Biochemist: Which surface of the target does the binder cover?

Structural biologist: The target is an acyl carrier protein from Alphaproteobacteria, and the binder, a nanobody, covers a partly hydrophobic helical face and the acidic loops beside it. The structures and outcomes are all model predictions, so experiments might show something different.

Biochemist: The target sequence is MSADNVFQRLSQVISRELGCDISDIHRDTSADDIDGWDSLAHARLILKIEEVFDLRLPGDKLFELDNVGDLVVLVSDAQG

The starting binder is EVQLQASGGGFVQPGGSLRLSCAASGYTLDDAIIGWFRQAPGKEREFVSAIIIYDGDRTYYADSVKGRFTISRDNSKNTVYLQMNSLRAEDTATYYCAPAVVRGGGLRILGFDYWGQGTQVTVSS

Predicted structure:
């Protein structure tokens, strides 16, 4: 899956789980840019991402991401 | 301010084991992300392990500790544990536990803040 396809799919997951407008999600978006993206919501999101993409995200990098773009890279790398 | 206390450190020979505790007081560890980090003198703090407590437990490990360390929790004691087996000299560090929090100011999607005092683990031969 291309990085653009991963971004689009990931944005759909974020929008669905957080209830935000997908047009508000950009690669430089951080959690404080989106209402309701607290630590509990992030836990839910991590689990949903692993489910949707059928993968396990690496712990070394998972908890040091700055923005959605970093998350796209992490998911893309985990796919292979 | 979150009240987490790391404890259980000590001196151990290579190959030995220790169990660290991260106890919350006045705070329930439901639907939380708790992480263990360590810092050796002159080095940056590094990720060790995390547990997502949400609809079951999901655990994560740094590659350097996989197969040797196990993170777990005890609901009845409001405590997260880090079981450290097959310890090596490079595991020597101050170990910290912290909750994951969302930070204002856009520094990270999720950060670990409110570090309490750490507990020293020394592995020496």

Numbering runs sequentially along each chain, without an antibody scheme. Round one changes the binder's tyrosine 54 to aspartate, glycine 104 to alanine and glycine 106 to valine. What happens?

Structural biologist: Tyr54, in the binder's CDR2 loop, packs against target Leu40, Arg44 and Leu47, while the CDR3 glycines graze Asp32 and Ser30. The calculation disfavors the variant, so the start remains the running best. Asp54 keeps only Leu47, and a charge may suit those leucines poorly, though the other replacements could contribute.

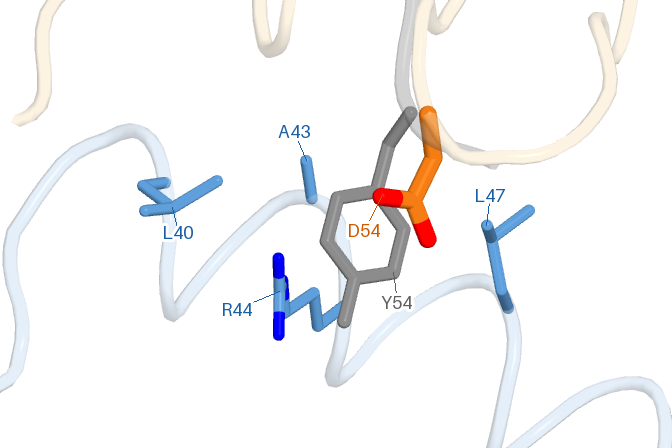
Tyrosine 54 to aspartate near target Leu40, Arg44 and Leu47, with the old side chain gray, the new one orange and target residues blue. Here and below, any dashes link polar atoms that lie close in one sampled model; the description keeps to bonds found in a majority of the models.

Biochemist: What about alanine 50 to phenylalanine with glycine 105 to lysine?

Structural biologist: Ala50 in CDR2 rests on target Phe63, and Gly105 makes a backbone hydrogen bond to Asp32. The pair is predicted to bind worse. Phe50 reaches target Gly59, Leu62 and Phe63, but binder Phe47 and Tyr60 lose Phe63, suggesting crowding. Lys105 also gives up the hydrogen bond.

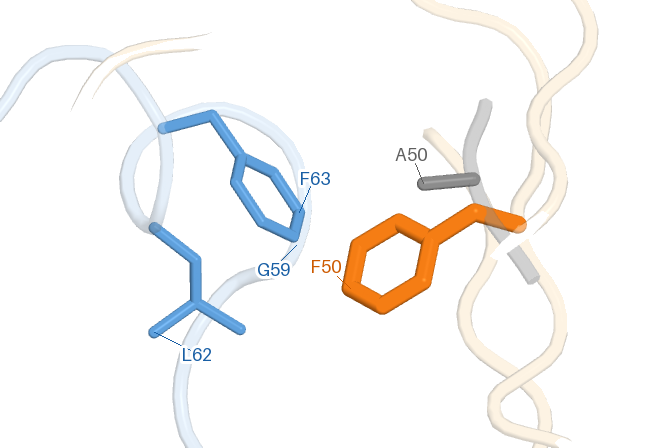
Alanine 50 to phenylalanine beside target Gly59, Leu62 and Phe63.

Biochemist: And aspartate 31 to leucine?

Structural biologist: Asp31 in CDR1 lies against target Leu40. The replacement is predicted to boost binding and becomes the running best. Leu31 has no lasting target contact, but binder Ala32 now packs on Leu40. The benefit may come from removing a charge beside a hydrophobic side chain.

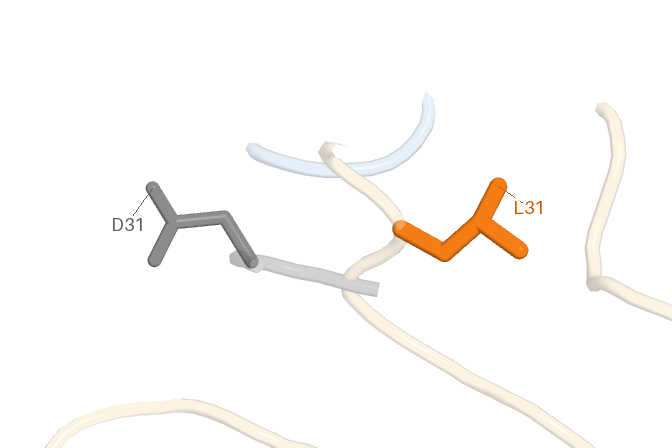
Aspartate 31 to leucine, with the old binder laid onto the new pose and no target residue close enough to draw.

Biochemist: Round four combines isoleucine 52 to arginine, arginine 58 to alanine and glycine 105 to valine.

Structural biologist: In CDR2, Ile52 sits on target Ala43, Ile46 and Leu47, while Arg58 touches Leu47 and Arg56 and forms a salt bridge with Glu50. Gly105 skims the target's loops. Predicted binding is far worse, and the variant cannot be placed reliably. Burying a charge in that hydrophobic patch is a plausible cause, but the replacements cannot be separated.

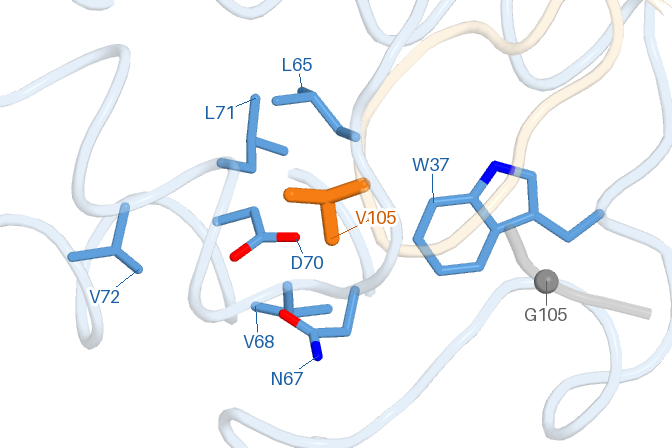
Glycine 105 to valine, laid onto the earlier pose, near target Trp37, Leu65, Asn67 and Leu71.

Biochemist: How do isoleucine 33 to tyrosine and glycine 105 to histidine fare?

Structural biologist: Ile33 in CDR1 contacts target Ala43 and Phe63, and Gly105 is only loosely engaged. Together the replacements are predicted to diminish binding. Tyr33 hydrogen-bonds to the target's Gly59 backbone, and His105 makes a backbone hydrogen bond to Ser30. However, binder Ala50 and Tyr60 lose Phe63 and Ile52 loses Ala43, so the added bulk may disturb neighboring packing.

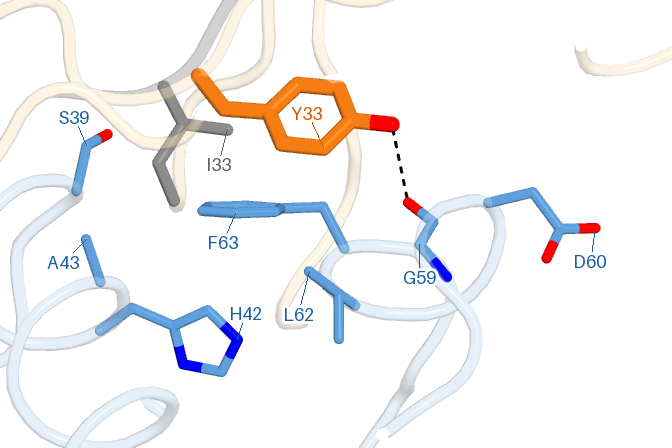
Isoleucine 33 to tyrosine among target Ala43, Gly59 and Phe63.

Biochemist: What does arginine 58 to histidine do alone?

Structural biologist: Arg58 pairs with target Glu50 and packs on Leu47, but also lies near the positive Arg56. Predicted binding is about the same, so the running best stays. His58 keeps just Leu47. Losing the attraction and the repulsion together may roughly cancel.

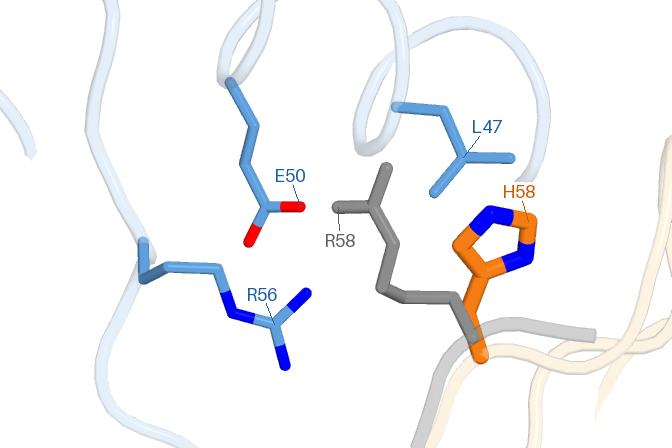
Arginine 58 to histidine near target Leu47, Glu50 and Arg56.

Biochemist: Next come isoleucine 52 to tyrosine, valine 102 to histidine and glycine 105 to aspartate.

Structural biologist: Ile52 covers target Ala43, Ile46 and Leu47, Val102 in CDR3 meets Ala31 and Asp38, and Gly105 brushes the loops. The calculation strongly disfavors this set. Tyr52 extends to Leu62, and Asp105 gains a backbone hydrogen bond to Asp32, but His102 loses Asp38 and binder Tyr60 loses Phe63. The rings may fit poorly where branched side chains sat.

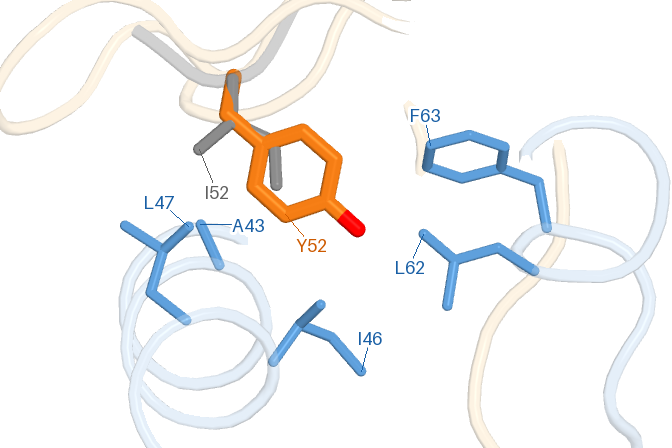
Isoleucine 52 to tyrosine against target Ala43, Ile46, Leu47 and Leu62.

Biochemist: And arginine 108 to tyrosine?

Structural biologist: Arg108 in CDR3 forms a salt bridge with target Asp66. The calculation has no real preference. Tyr108 packs on target His42 instead, perhaps making up for the lost charge pair.

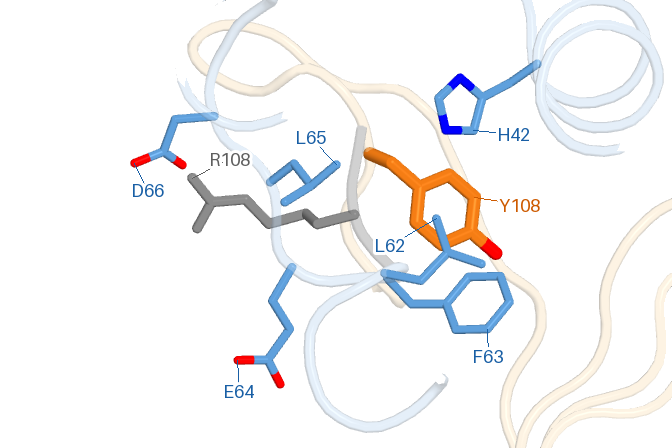
Arginine 108 to tyrosine near target His42 and Asp66.

Biochemist: What about glycine 105 to aspartate by itself?

Structural biologist: Gly105 lightly touches target Ser30, Asp32, Leu65 and Asp66. Predicted binding hardly moves. Asp105 only grazes Asp32, and CDR3 trades contacts, with Ile109 gaining target Trp37 and His42 as Leu107 loses His42. This points to position 52 or 102 for the large loss in round seven.

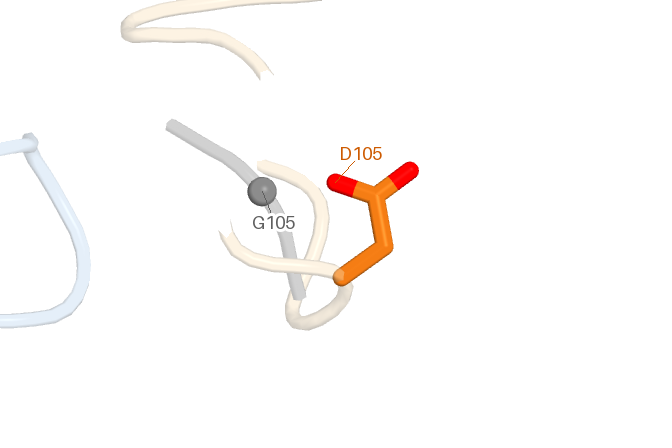
Glycine 105 to aspartate, with the old binder laid onto the new pose and no target residue near enough to show.

Biochemist: Round ten has valine 102 to leucine, glycine 105 to proline and leucine 107 to isoleucine.

Structural biologist: Val102 contacts target Ala31 and Asp38, Gly105 sits loosely, and Leu107 packs on His42 and bonds backbone to backbone with Leu65. The variant is predicted to bind about as well. Leu102 keeps Ala31, Pro105 has no stable partner, and Ile107 just brushes Asp66. The thinner contacts don't explain the tie.

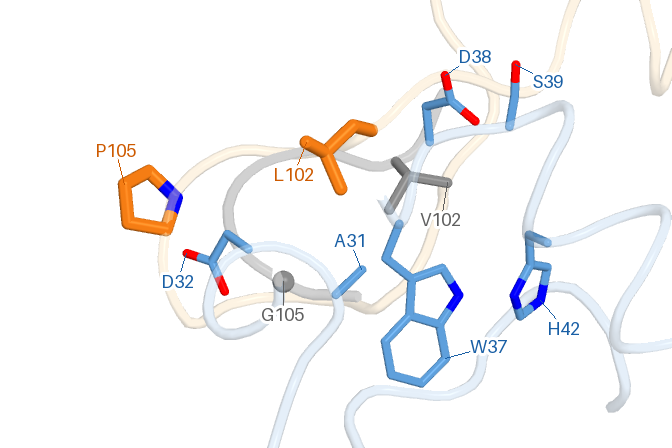
Valine 102 to leucine and glycine 105 to proline near target Ala31, Asp32 and Asp38.

Biochemist: And glycine 105 to arginine?

Structural biologist: Gly105 still only skims the target's loops, and the replacement is neither favored nor disfavored by the calculation. Arg105 gains a salt bridge with target Asp33 and a backbone hydrogen bond to Asp32. Since either charge is tolerated, this position is probably exposed to water in this pose.

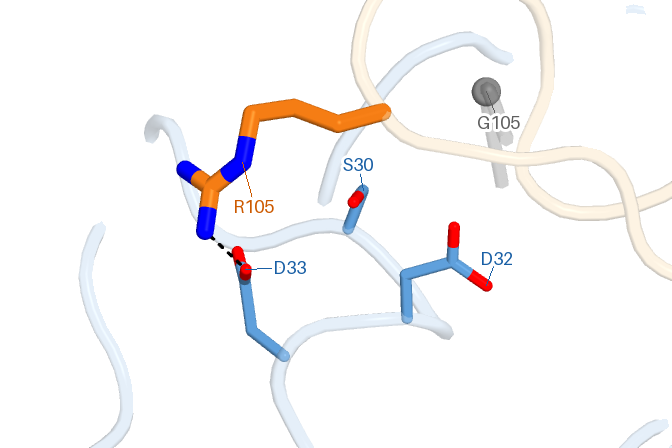
Arginine in place of glycine 105 beside target Ser30, Asp32 and Asp33.

Biochemist: What happens when alanine 32 to proline accompanies arginine 108 to tyrosine?

Structural biologist: Binder Ala32 rests on target Leu40, and Arg108 pairs with Asp66. The calculation favors the combination, which becomes the running best. Pro32 packs on both Ser39 and Leu40, while Tyr108 only grazes Leu65. Since the tyrosine alone was neutral, proline likely drives the gain, perhaps by stiffening CDR1, though the two could cooperate.

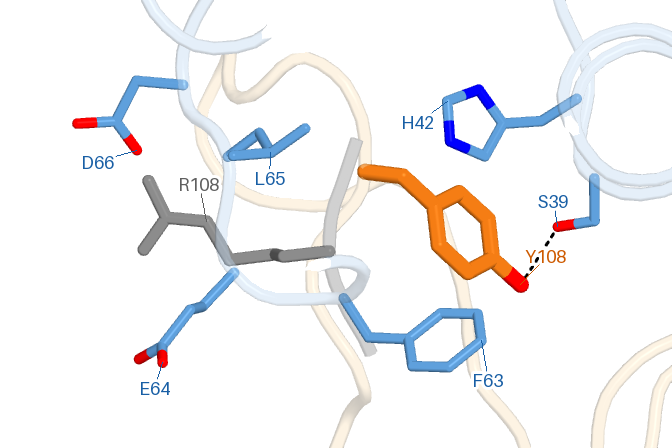
Arginine 108 to tyrosine near target Glu64, Leu65 and Asp66.

Biochemist: Then tyrosine 54 to valine, glycine 105 to alanine and isoleucine 109 to proline?

Structural biologist: Tyr54 lies on target Leu40, Arg44 and Leu47, Gly105 has a backbone hydrogen bond to Asp32, and Ile109 in CDR3 brushes Leu65 and Asp66. This variant is predicted to bind better and takes over as the running best.

The pose shifts. Ala105 nestles against target Trp37, Asn67 and Leu71. The backbones of binder Ala105 and Gly106 bond to that of Leu65, and Gly104 to that of Ala31. Val54 keeps Arg44 and Leu47, while Pro109 and framework Phe37 take up target Phe63 as Ile33, Ala50 and Ile52 release it. A better-seated CDR3 probably explains the gain, but no single replacement can be credited.

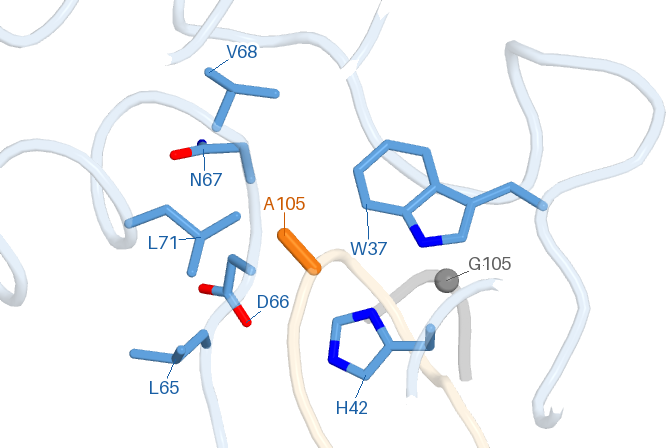
Glycine 105 to alanine among target Trp37, Leu65, Asn67 and Leu71, with the old binder laid onto the new pose.

Biochemist: What about alanine 105 to valine?

Structural biologist: Ala105 occupies that niche by target Trp37, Asn67 and Leu71. Valine is predicted to diminish binding. It retains those partners and adds Ser30, Asp66, Val68 and a backbone hydrogen bond to His42. More contact need not mean a better fit, and the branched side chain may strain the site or the loop.

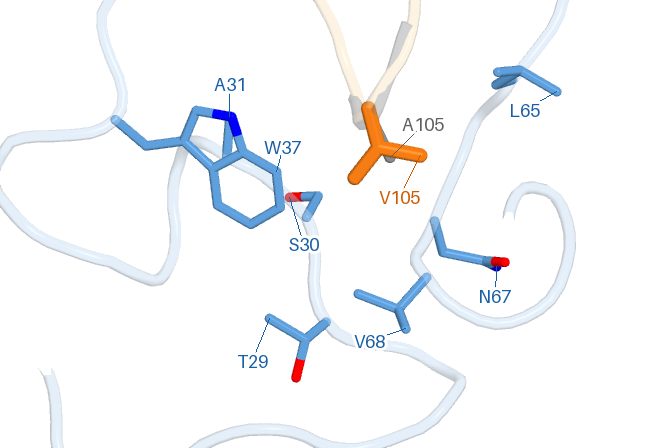
Alanine 105 to valine near target Ser30, Trp37, Asn67 and Val68.

Biochemist: Round fifteen brings isoleucine 33 to arginine, valine 102 to isoleucine and leucine 107 to methionine.

Structural biologist: Ile33 touches target Ala43. Val102 packs on Ala31, Trp37, Asp38, Ser39 and His42. Leu107 lies on His42, Leu62 and Phe63, with backbone bonds to Leu62 and Glu64. The variant is predicted to bind far worse. Arg33 finds no steady partner, Ile102 loses Trp37, and Met107 loses the Leu62 packing and Glu64 bond. A charge facing Ala43 and a looser fit at 107 could both be costly.

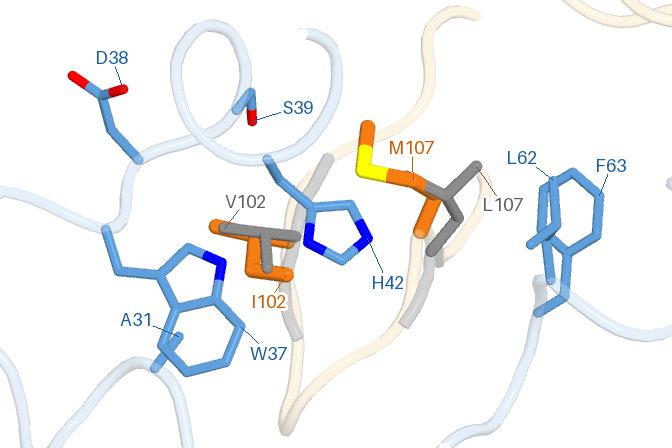
Valine 102 to isoleucine and leucine 107 to methionine near target Trp37, His42, Leu62 and Phe63.

Biochemist: How about leucine 107 to phenylalanine with proline 109 to isoleucine?

Structural biologist: Both old residues press on target Phe63, and Leu107 also on His42 and Leu62. The pair is disfavored by the calculation. Phe107 trades Leu62 packing for Ala43, which binder Ile33 loses, while Ile109 keeps Phe63. The ring may crowd its neighbor, or the loop may miss proline's rigidity.

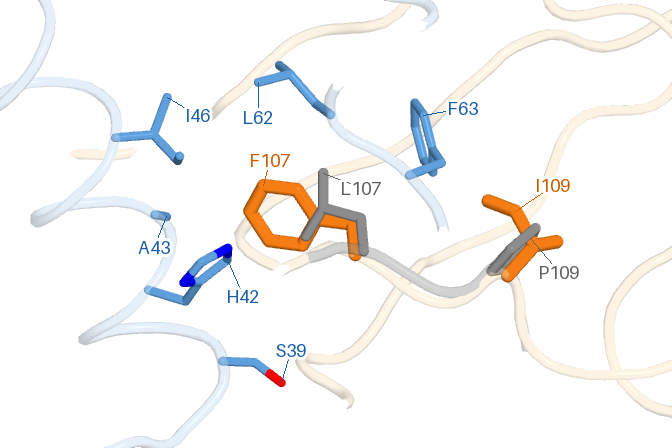
Leucine 107 to phenylalanine and proline 109 to isoleucine near target His42, Ala43, Leu62 and Phe63.

Biochemist: And valine 102 to isoleucine alone?

Structural biologist: Val102 spans target Ala31, Trp37, Asp38, Ser39 and His42, with a backbone hydrogen bond to Ser39. Predicted binding is essentially unchanged. Ile102 keeps all those contacts, so the loss in round fifteen more likely comes from position 33 or 107.

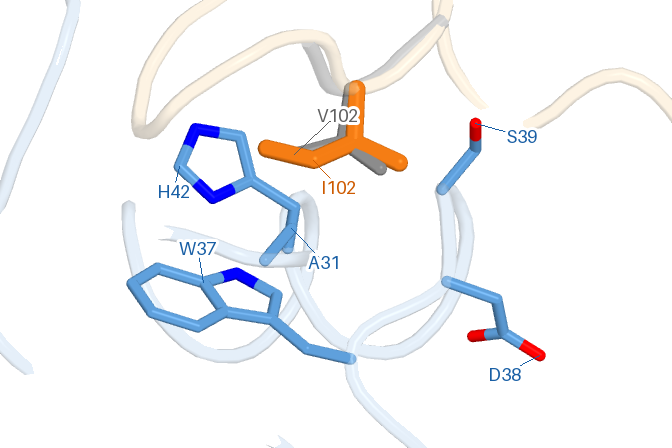
Valine 102 to isoleucine beside target Ala31, Trp37, Asp38, Ser39 and His42.

Biochemist: Which design comes out best overall?

Structural biologist: The one from round thirteen, carrying Leu31, Pro32, Val54, Ala105, Tyr108 and Pro109. It has a confidently modelled interface and is predicted to bind far better than the start.

Its sequence is EVQLQASGGGFVQPGGSLRLSCAASGYTLDLPIIGWFRQAPGKEREFVSAIIIVDGDRTYYADSVKGRFTISRDNSKNTVYLQMNSLRAEDTATYYCAPAVVRGAGLYPLGFDYWGQGTQVTVSS

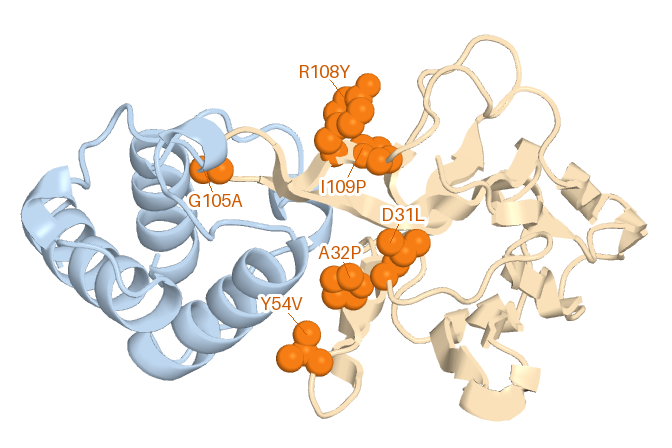
The whole final complex, with the target pale blue, the binder pale orange and side chains that differ from the start as orange spheres.

Biochemist: So what does this target want from a binder?

Structural biologist: The predictions favor compact hydrophobic side chains on its helical face: binder Pro32 on target Ser39 and Leu40, Ile33 and Ile52 around Ala43, and Val54 by Leu47. Leucine is preferred to aspartate at 31. Binder Phe37, Phe47, Leu107 and Pro109 surround target Phe63, while Tyr60 hydrogen-bonds to Glu50.

In CDR3 they favor valine or isoleucine at 102, a small alanine at 105 beside target Trp37, and backbone hydrogen bonds to Ala31, Leu62, Glu64 and Leu65. The salt bridges tested at 58, 105 and 108 appear to add little. Avoid valine at 105 in the final pose, and be wary of arginine or aromatic rings at 33 and 52, aspartate at 54, and phenylalanine at 50 or 107, though the evidence against those comes only from combined replacements.